# A nanobody against an actinomycete copper chaperone

The starting design was a nanobody (VHH) of 119 residues, modelled with its CDR3 lying along a strand and a neighbouring helix of the target, a copper chaperone from Actinomycetes. All structures and binding outcomes described here were computed, not measured.

Target sequence: MSEQAFTVDGMHCDKCAGNIEAGLIRLDAVRQVSADATTRLVHVRFDDRRLSADDIAAHLERLGFTASASEAP

Starting nanobody: QVQLAETGGGLVQPGGARTLSCAASESVSSMSSMGWYRQAPGKPRELVAEITRDGEIYYGDSLKGRFTISRDNAANTVNLQMNNLAPEDTALYYCNAILRLRGVLVQYWGQGTQVTVSS

The predicted pose of the binder on its target:
Amino acid sequence: MSEQAFTVDGMHCDKCAGNIEAGLIRLDAVRQVSADATTRLVHVRFDDRRLSADDIAAHLERLGFTASASEAP
Amino acid sequence: QVQLAETGGGLVQPGGARTLSCAASESVSSMSSMGWYRQAPGKPRELVAEITRDGEIYYGDSLKGRFTISRDNAANTVNLQMNNLAPEDTALYYCNAILRLRGVLVQYWGQGTQVTVSS
């Protein structure tokens, strides 16, 4: 299991955050997700044997959001 | 920790029917959603049916109205009625639950129950 944070500058409201959460949780290698429109951070916990951080960023792009990876805590 | 236990799988003849049941260790009424997915060998896992906390129901595109999902709060189960089964329905069927905990969406999966439709 790995954790990754993404900065998503286009996430300006709670509805955008909810759409991101709903889109990411549907990936079957994703176990946990949170998106916060105030901080514009998306946190994902996932199975890194089946999904990469680049795959997650690409999925965010398909949802309409440009994302950059941040250091996980 | 949510635990999900599927029952009801097995061998079914073409045209047959089967009901799958998913028992949860937490109240099924508290989940953001629960549902059924399936995976045939060498294929990606696909949505079969989902029921939300509000009672909205979504079905996978390939099912042609043959499957019905329901939630039984008294039994604490989510059930999948499958009718007119065909060999292409052969798959491992998984129960799924999504729960929001302190602002984080958390996804849980059961171990799966095999449904095999023999010709």

Residues are numbered sequentially along each chain, not by an antibody scheme. In CDR3, Leu105 and Gln107 formed backbone hydrogen bonds with target Val33 and Arg31, respectively. Binder Ile98, Leu105 and Gln107 gathered around Ile25 of the target helix, while binder Val106 rested on target Gln32 and binder Arg100 formed a salt bridge with target Glu21.

Outside CDR3, Glu50 of CDR2 paired with target Arg26. Framework residues Trp109 and Arg45 both met target Asp28, the arginine through a salt bridge, although it also lay near the like charge of target Arg50. Each variant was made from the best design so far, called the parent, and compared with it.

## CDR3 against the helix and strand

Replacing binder Leu105 with His made predicted affinity fall sharply. The leucine had nestled among target Glu21, Ile25 and Val33, between helix and strand, and the variant could not be placed reliably on the target. A polar ring was probably a poor substitute in this largely nonpolar contact.

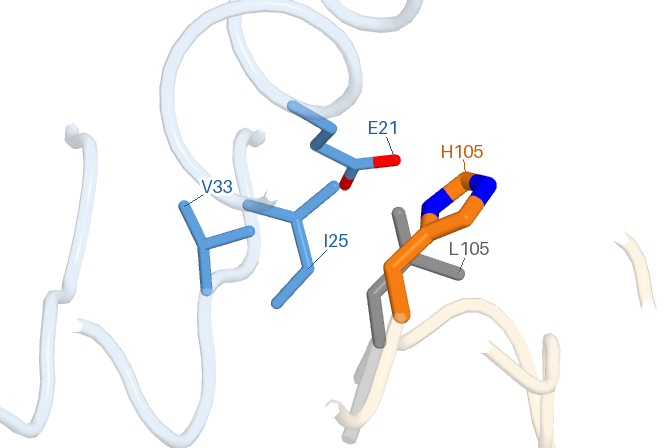
Leu105 to His beside target Glu21, Ile25 and Val33, with the old side chain in gray, the new one in orange and target residues in blue. Throughout, dashed lines are the polar contacts of just the one model drawn; the text goes by what most predictions agree on, which may be fewer bonds.

The variant carrying Leu105 to Arg was predicted to bind far more weakly than the parent. Arginine could in principle have paired with target Glu21, but no dependable binding arrangement emerged. The likely cost was putting a charge against target Ile25 and Val33, where leucine had offered plain hydrocarbon.

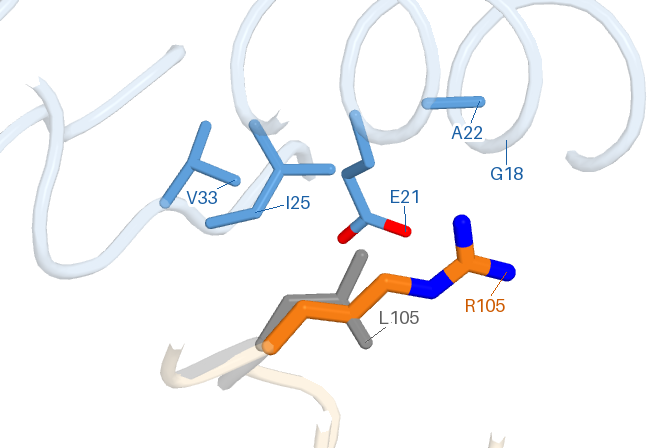
Leu105 to Arg, laid onto the parent's pose, with target Gly18, Glu21, Ala22, Ile25 and Val33.

With Ile98 to Phe, also in CDR3, the design came out far behind in the prediction. Isoleucine had leaned on target Ile25, whereas the phenylalanine variant had no well-defined position on the target. The rigid ring may have fitted badly beside the helix, though there were no trustworthy new contacts to confirm this. The starting design remained the parent.

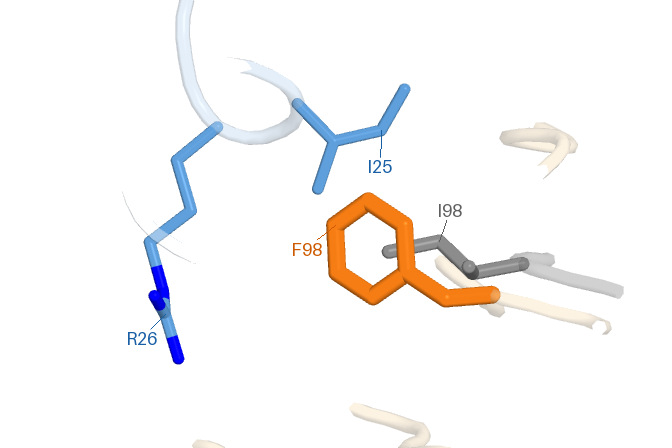
Ile98 to Phe, shown with target Ile25 and Arg26.

Predicted affinity rose when binder Val106 was changed to Tyr. Like valine, tyrosine lay against Gln32 on the target strand, and elsewhere framework Trp109 gained a hydrogen bond to the backbone of target Asp28. The broad ring may have covered the glutamine better or eased the neighbouring residues into a better position. This variant became the parent.

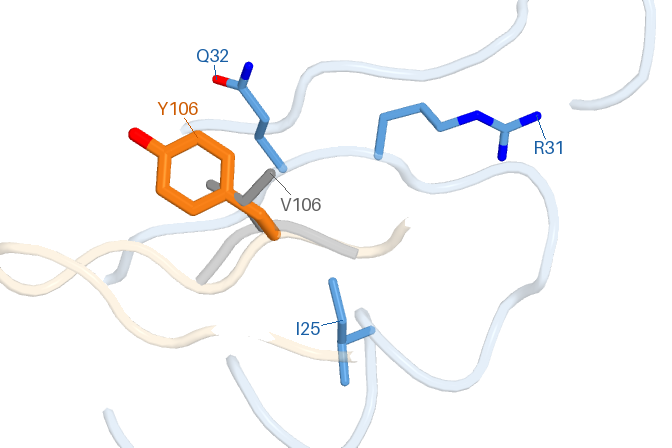
Val106 to Tyr, with target Ile25, Arg31 and Gln32.

## The rim of the interface

Ser32 to Arg, in the binder's CDR1, came out ahead in the prediction. Serine had made no lasting contact, while arginine just grazed Ala22 on the target helix. Meanwhile, the salt bridge between binder Glu50 and target Arg26 disappeared. Longer reach may have helped, but so light a touch did not clearly explain the gain. Arg32 was carried forward with Tyr106 in the new parent.

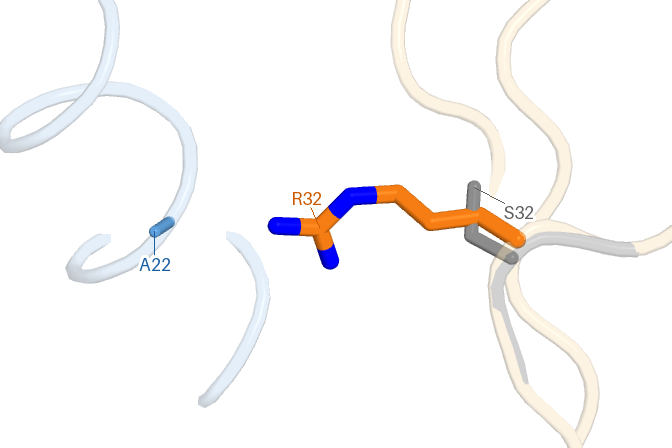
Ser32 to Arg, next to target Ala22.

Changing Leu101 to Ala in CDR3 left predicted affinity about where it was. Neither side chain engaged the target consistently, so shortening this one apparently took nothing from the interface. The replacement was not kept.

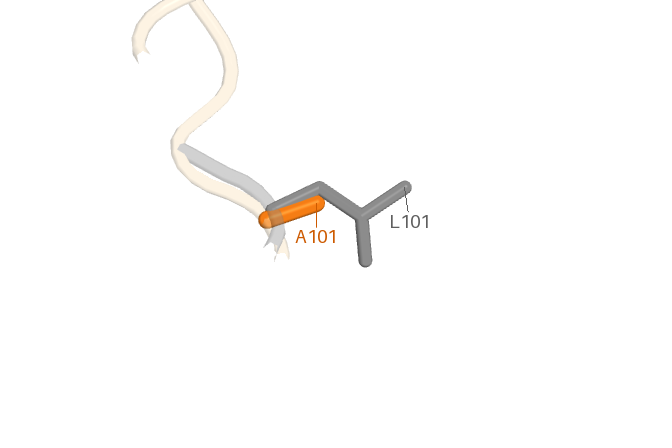
Leu101 to Ala, with no target residue near enough to draw.

In CDR2, Tyr58 to Thr finished level with the parent in the prediction. The tyrosine had no stable partner on the target, and threonine found none either. The aromatic ring seemed dispensable for modelled binding, but removing it brought no advantage, and the parent stood.

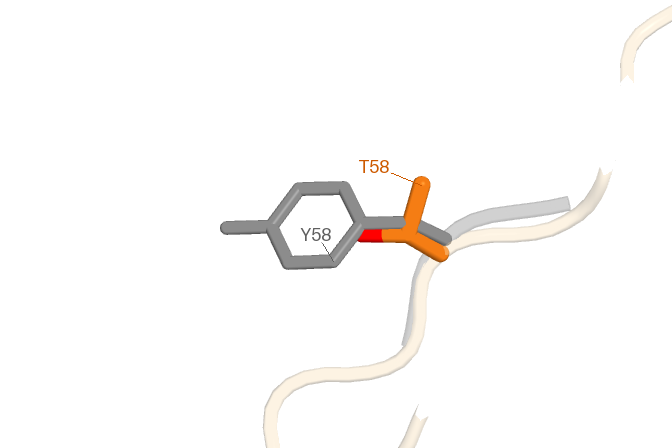
Tyr58 to Thr, with no target residue within drawing range.

## In and around the contact with target Ile25

Binder Ile98 to Leu produced a large fall in predicted affinity. In this parent the isoleucine only brushed target Ile25, and leucine pressed against it more fully, so the contacts alone did not account for the loss. The two residues are isomers, but isoleucine branches at the beta carbon, next to the backbone. That shape may have supported the base of CDR3 in a way leucine could not.

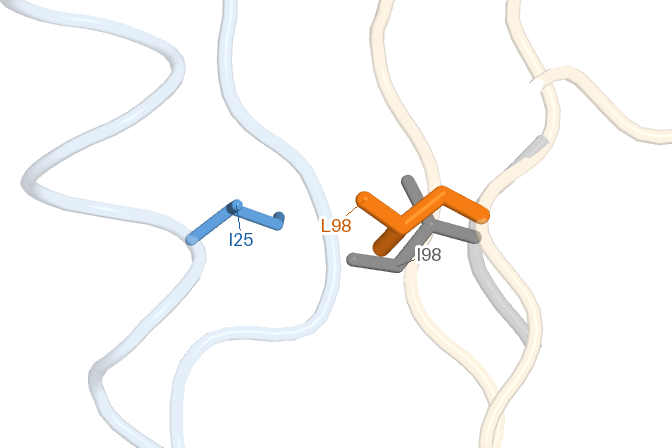
Ile98 to Leu, beside target Ile25.

The variant with Ile57 to Leu in CDR2 was predicted to bind about as tightly as the parent and was set aside. Position 57 made no persistent target contact with either residue. The same chemical exchange that had been costly at position 98 thus passed unnoticed away from the contact surface.

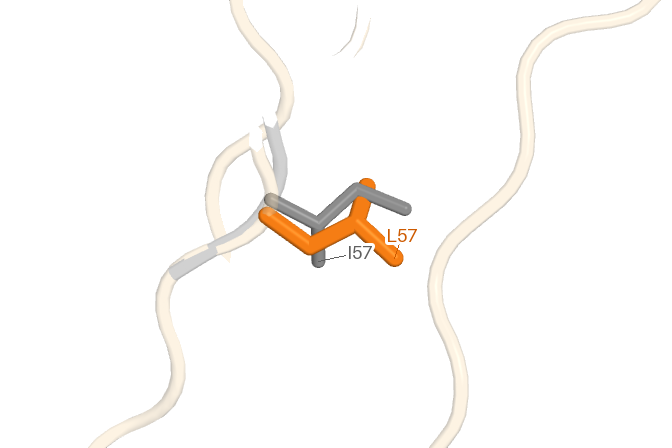
Ile57 to Leu, with no target residue close enough to appear.

Leu105 to Tyr gave a nanobody predicted to bind more weakly. Tyrosine kept the leucine's contacts with target Glu21, Ile25 and Val33, including the backbone hydrogen bond to Val33, so no missing partner explained the decline. Together with the larger losses for histidine and arginine, this suggested that the site suited a compact aliphatic side chain, with a large, partly nonpolar ring an imperfect substitute.

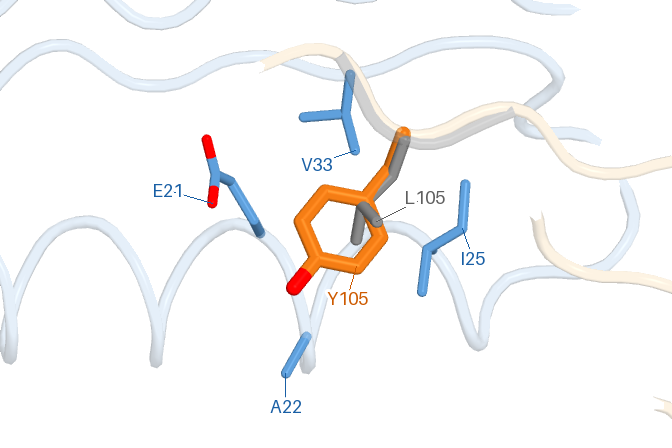
Leu105 to Tyr, among target Glu21, Ala22, Ile25 and Val33.

## CDR3 at the target loop and helix

Predicted affinity dropped steeply with binder Gln107 to Trp. In the parent, the glutamine side chain hydrogen bonded to the backbone of target Ile25, Leu27 and Val30 and lay against Ile25, while its own backbone paired with target Arg31. The tryptophan variant yielded no credible bound arrangement. A slim amide can both donate and accept hydrogen bonds where the helix runs into a loop, and a bulky indole presumably could not reproduce that fit.

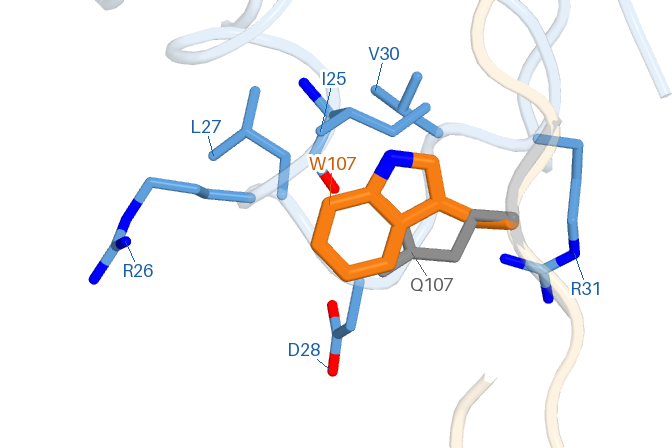
Gln107 to Trp, laid onto the parent's pose, with target Ile25, Arg26, Leu27, Asp28, Val30 and Arg31.

Arg100 to Gly in CDR3 made no appreciable difference to predicted binding. The salt bridge with target Glu21 was lost, and glycine put nothing in its place. The pair may have contributed little overall, as often happens when charged groups can interact with water instead. The parent retained Arg100.

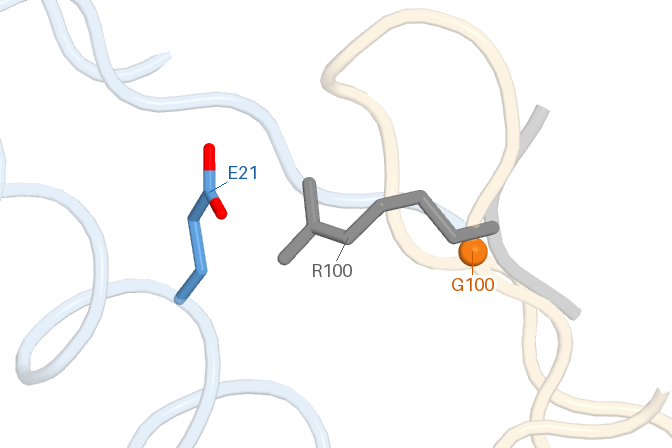
Arg100 to Gly, with target Glu21.

When binder Gln107 was changed to Pro, the variant came out behind in the prediction. Proline touched target Ile25 and Arg31 but made none of the glutamine's hydrogen bonds, consistent with its lack of both a side-chain amide and a backbone NH. Binder Trp109 also lost its hold on target Asp28. In return, binder Glu50 paired with target Arg26, binder Val104 met target Gln32, and binder Arg45 no longer sat near target Arg50. These shifts apparently fell short of compensating.

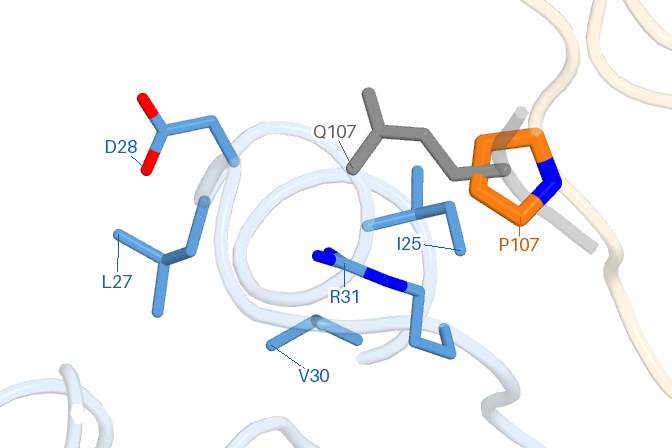
Gln107 to Pro, with target Ile25, Leu27, Asp28, Val30 and Arg31.

## The CDRs around the helix and strand

Tyr58 to Gly in CDR2 left the predicted affinity essentially unchanged, and the parent was kept. There was no sustained target contact before or after. Since both threonine and glycine were tolerated, this side chain appeared to have little part in the modelled interface.

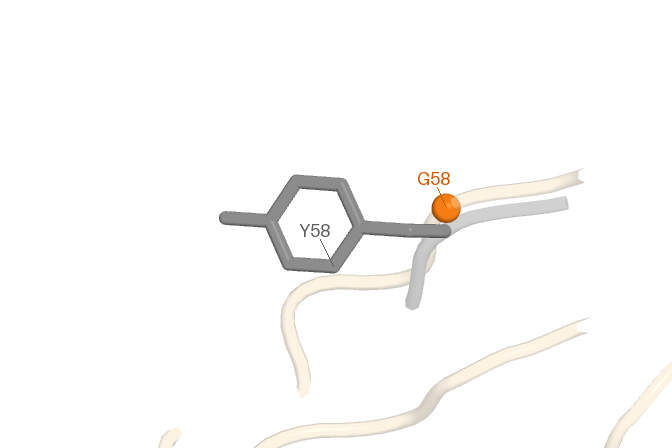
Tyr58 to Gly, with no target residue near enough to be shown.

The prediction put binder Ile98 to Val on a par with the parent. Valine sat against target Ile25, which isoleucine had only skimmed, and the salt bridge from binder Glu50 to target Arg26 returned. Valine shares isoleucine's beta branch, which leucine and phenylalanine lack, strengthening the inference that shape near the backbone mattered here. With no gain, the replacement was not adopted.

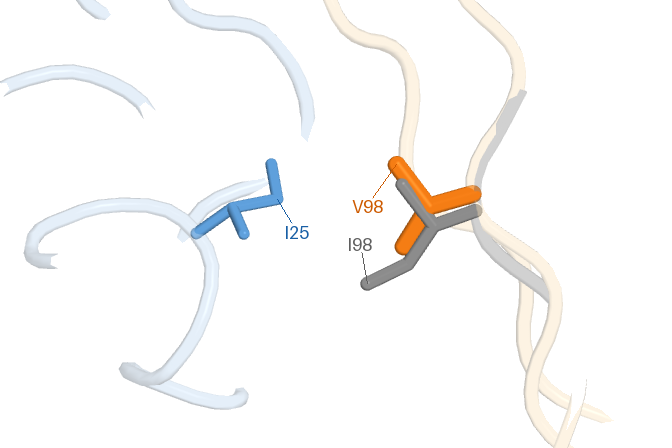
Ile98 to Val, alongside target Ile25.

Predicted affinity held steady with Arg32 to Tyr in CDR1. Tyrosine lightly touched target Ala22, as arginine had, and also grazed target Arg26. Binder Glu50 regained its salt bridge with that arginine and binder Gln107 settled against target Arg31, while binder Trp109 lost its hydrogen bond to target Asp28. The earlier gain over serine therefore seemed not to require a positive charge, and may have reflected side-chain size. Arg32 stayed in the parent.

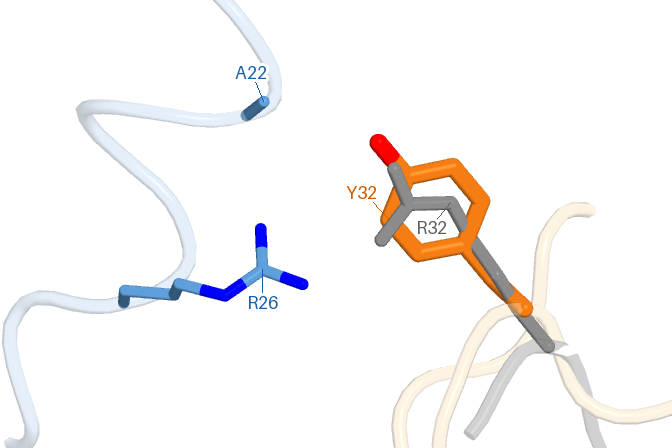
Arg32 to Tyr, with target Ala22 and Arg26.

With Ile98 to Trp, the nanobody was predicted to bind more weakly. Tryptophan reached much further than isoleucine, contacting target Ile25, Val30, Arg31, Gln32 and Val33 and hydrogen bonding to the Ile25 backbone. Binder Arg32 gained a hydrogen bond to the backbone of target Gly18 and a salt bridge with target Glu21, and binder Glu50 paired with target Arg26.

However, binder Leu105 and Gln107 both lost their contacts with target Ile25. The indole seemed to have displaced better-suited partners. Its new contacts may have offset part of the cost, which would fit a smaller loss than with phenylalanine or leucine.

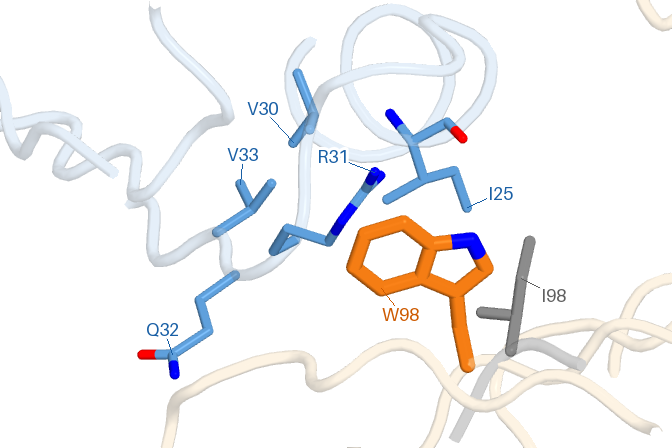
Ile98 to Trp, with target Ile25, Val30, Arg31, Gln32 and Val33.

Binder Gln107 to Met came out far behind the parent in the prediction. Methionine lay against target Ile25 and Arg31 and kept the backbone pairing with Arg31, but the side-chain hydrogen bonds to target Ile25, Leu27 and Val30 were gone. Binder Leu105 lost its side-chain contact with target Val33 and binder Trp109 left target Asp28, although binder Glu50 recovered target Arg26. Because methionine is similar to glutamine in size, the missing amide was the likely cause. Why it fared worse than proline was unclear from the contacts.

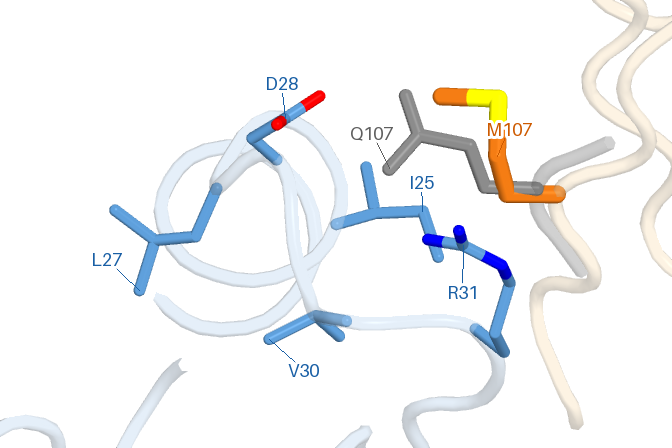
Gln107 to Met, with target Ile25, Leu27, Asp28, Val30 and Arg31.

## The interface as a whole

The best design combined Val106 to Tyr with Ser32 to Arg. It was predicted to bind far more tightly than the starting nanobody, and its interface was modelled with moderate confidence.

Final nanobody: QVQLAETGGGLVQPGGARTLSCAASESVSSMRSMGWYRQAPGKPRELVAEITRDGEIYYGDSLKGRFTISRDNAANTVNLQMNNLAPEDTALYYCNAILRLRGVLYQYWGQGTQVTVSS

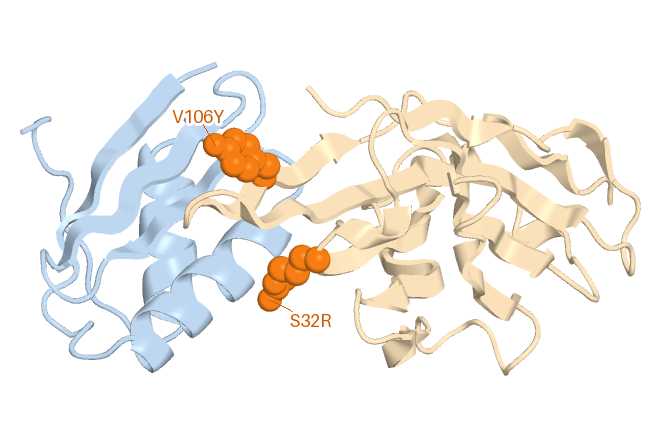
The whole final complex, with the target in pale blue, the binder in pale orange and the changed side chains, Arg32 and Tyr106, as orange spheres.

The predictions favored a binder whose CDR3 paired with the target strand at Arg31 and Val33 and enclosed target Ile25 with Leu105 and Gln107. Binder position 105 did best with aliphatic leucine, and position 107 with an amide able to hydrogen bond to the target backbone. Between them, tyrosine was preferred to valine over target Gln32. Binder position 98 favored beta-branched isoleucine or valine, and at binder position 32 arginine improved on serine, with tyrosine doing about as well. Framework Arg45 and Trp109 held target Asp28 and binder Val104 lay on target Ser34, though none of these was varied.

The replacements to avoid, by these predictions, were charged or aromatic residues at binder position 105, loss of the amide at 107, and leucine or aromatic rings at 98. Binder positions 57, 58, 100 and 101 tolerated the replacements tried. Salt bridges to target Glu21 and Arg26 appeared dispensable, and added contacts elsewhere did not make up for disturbing binder Leu105 and Gln107 around target Ile25.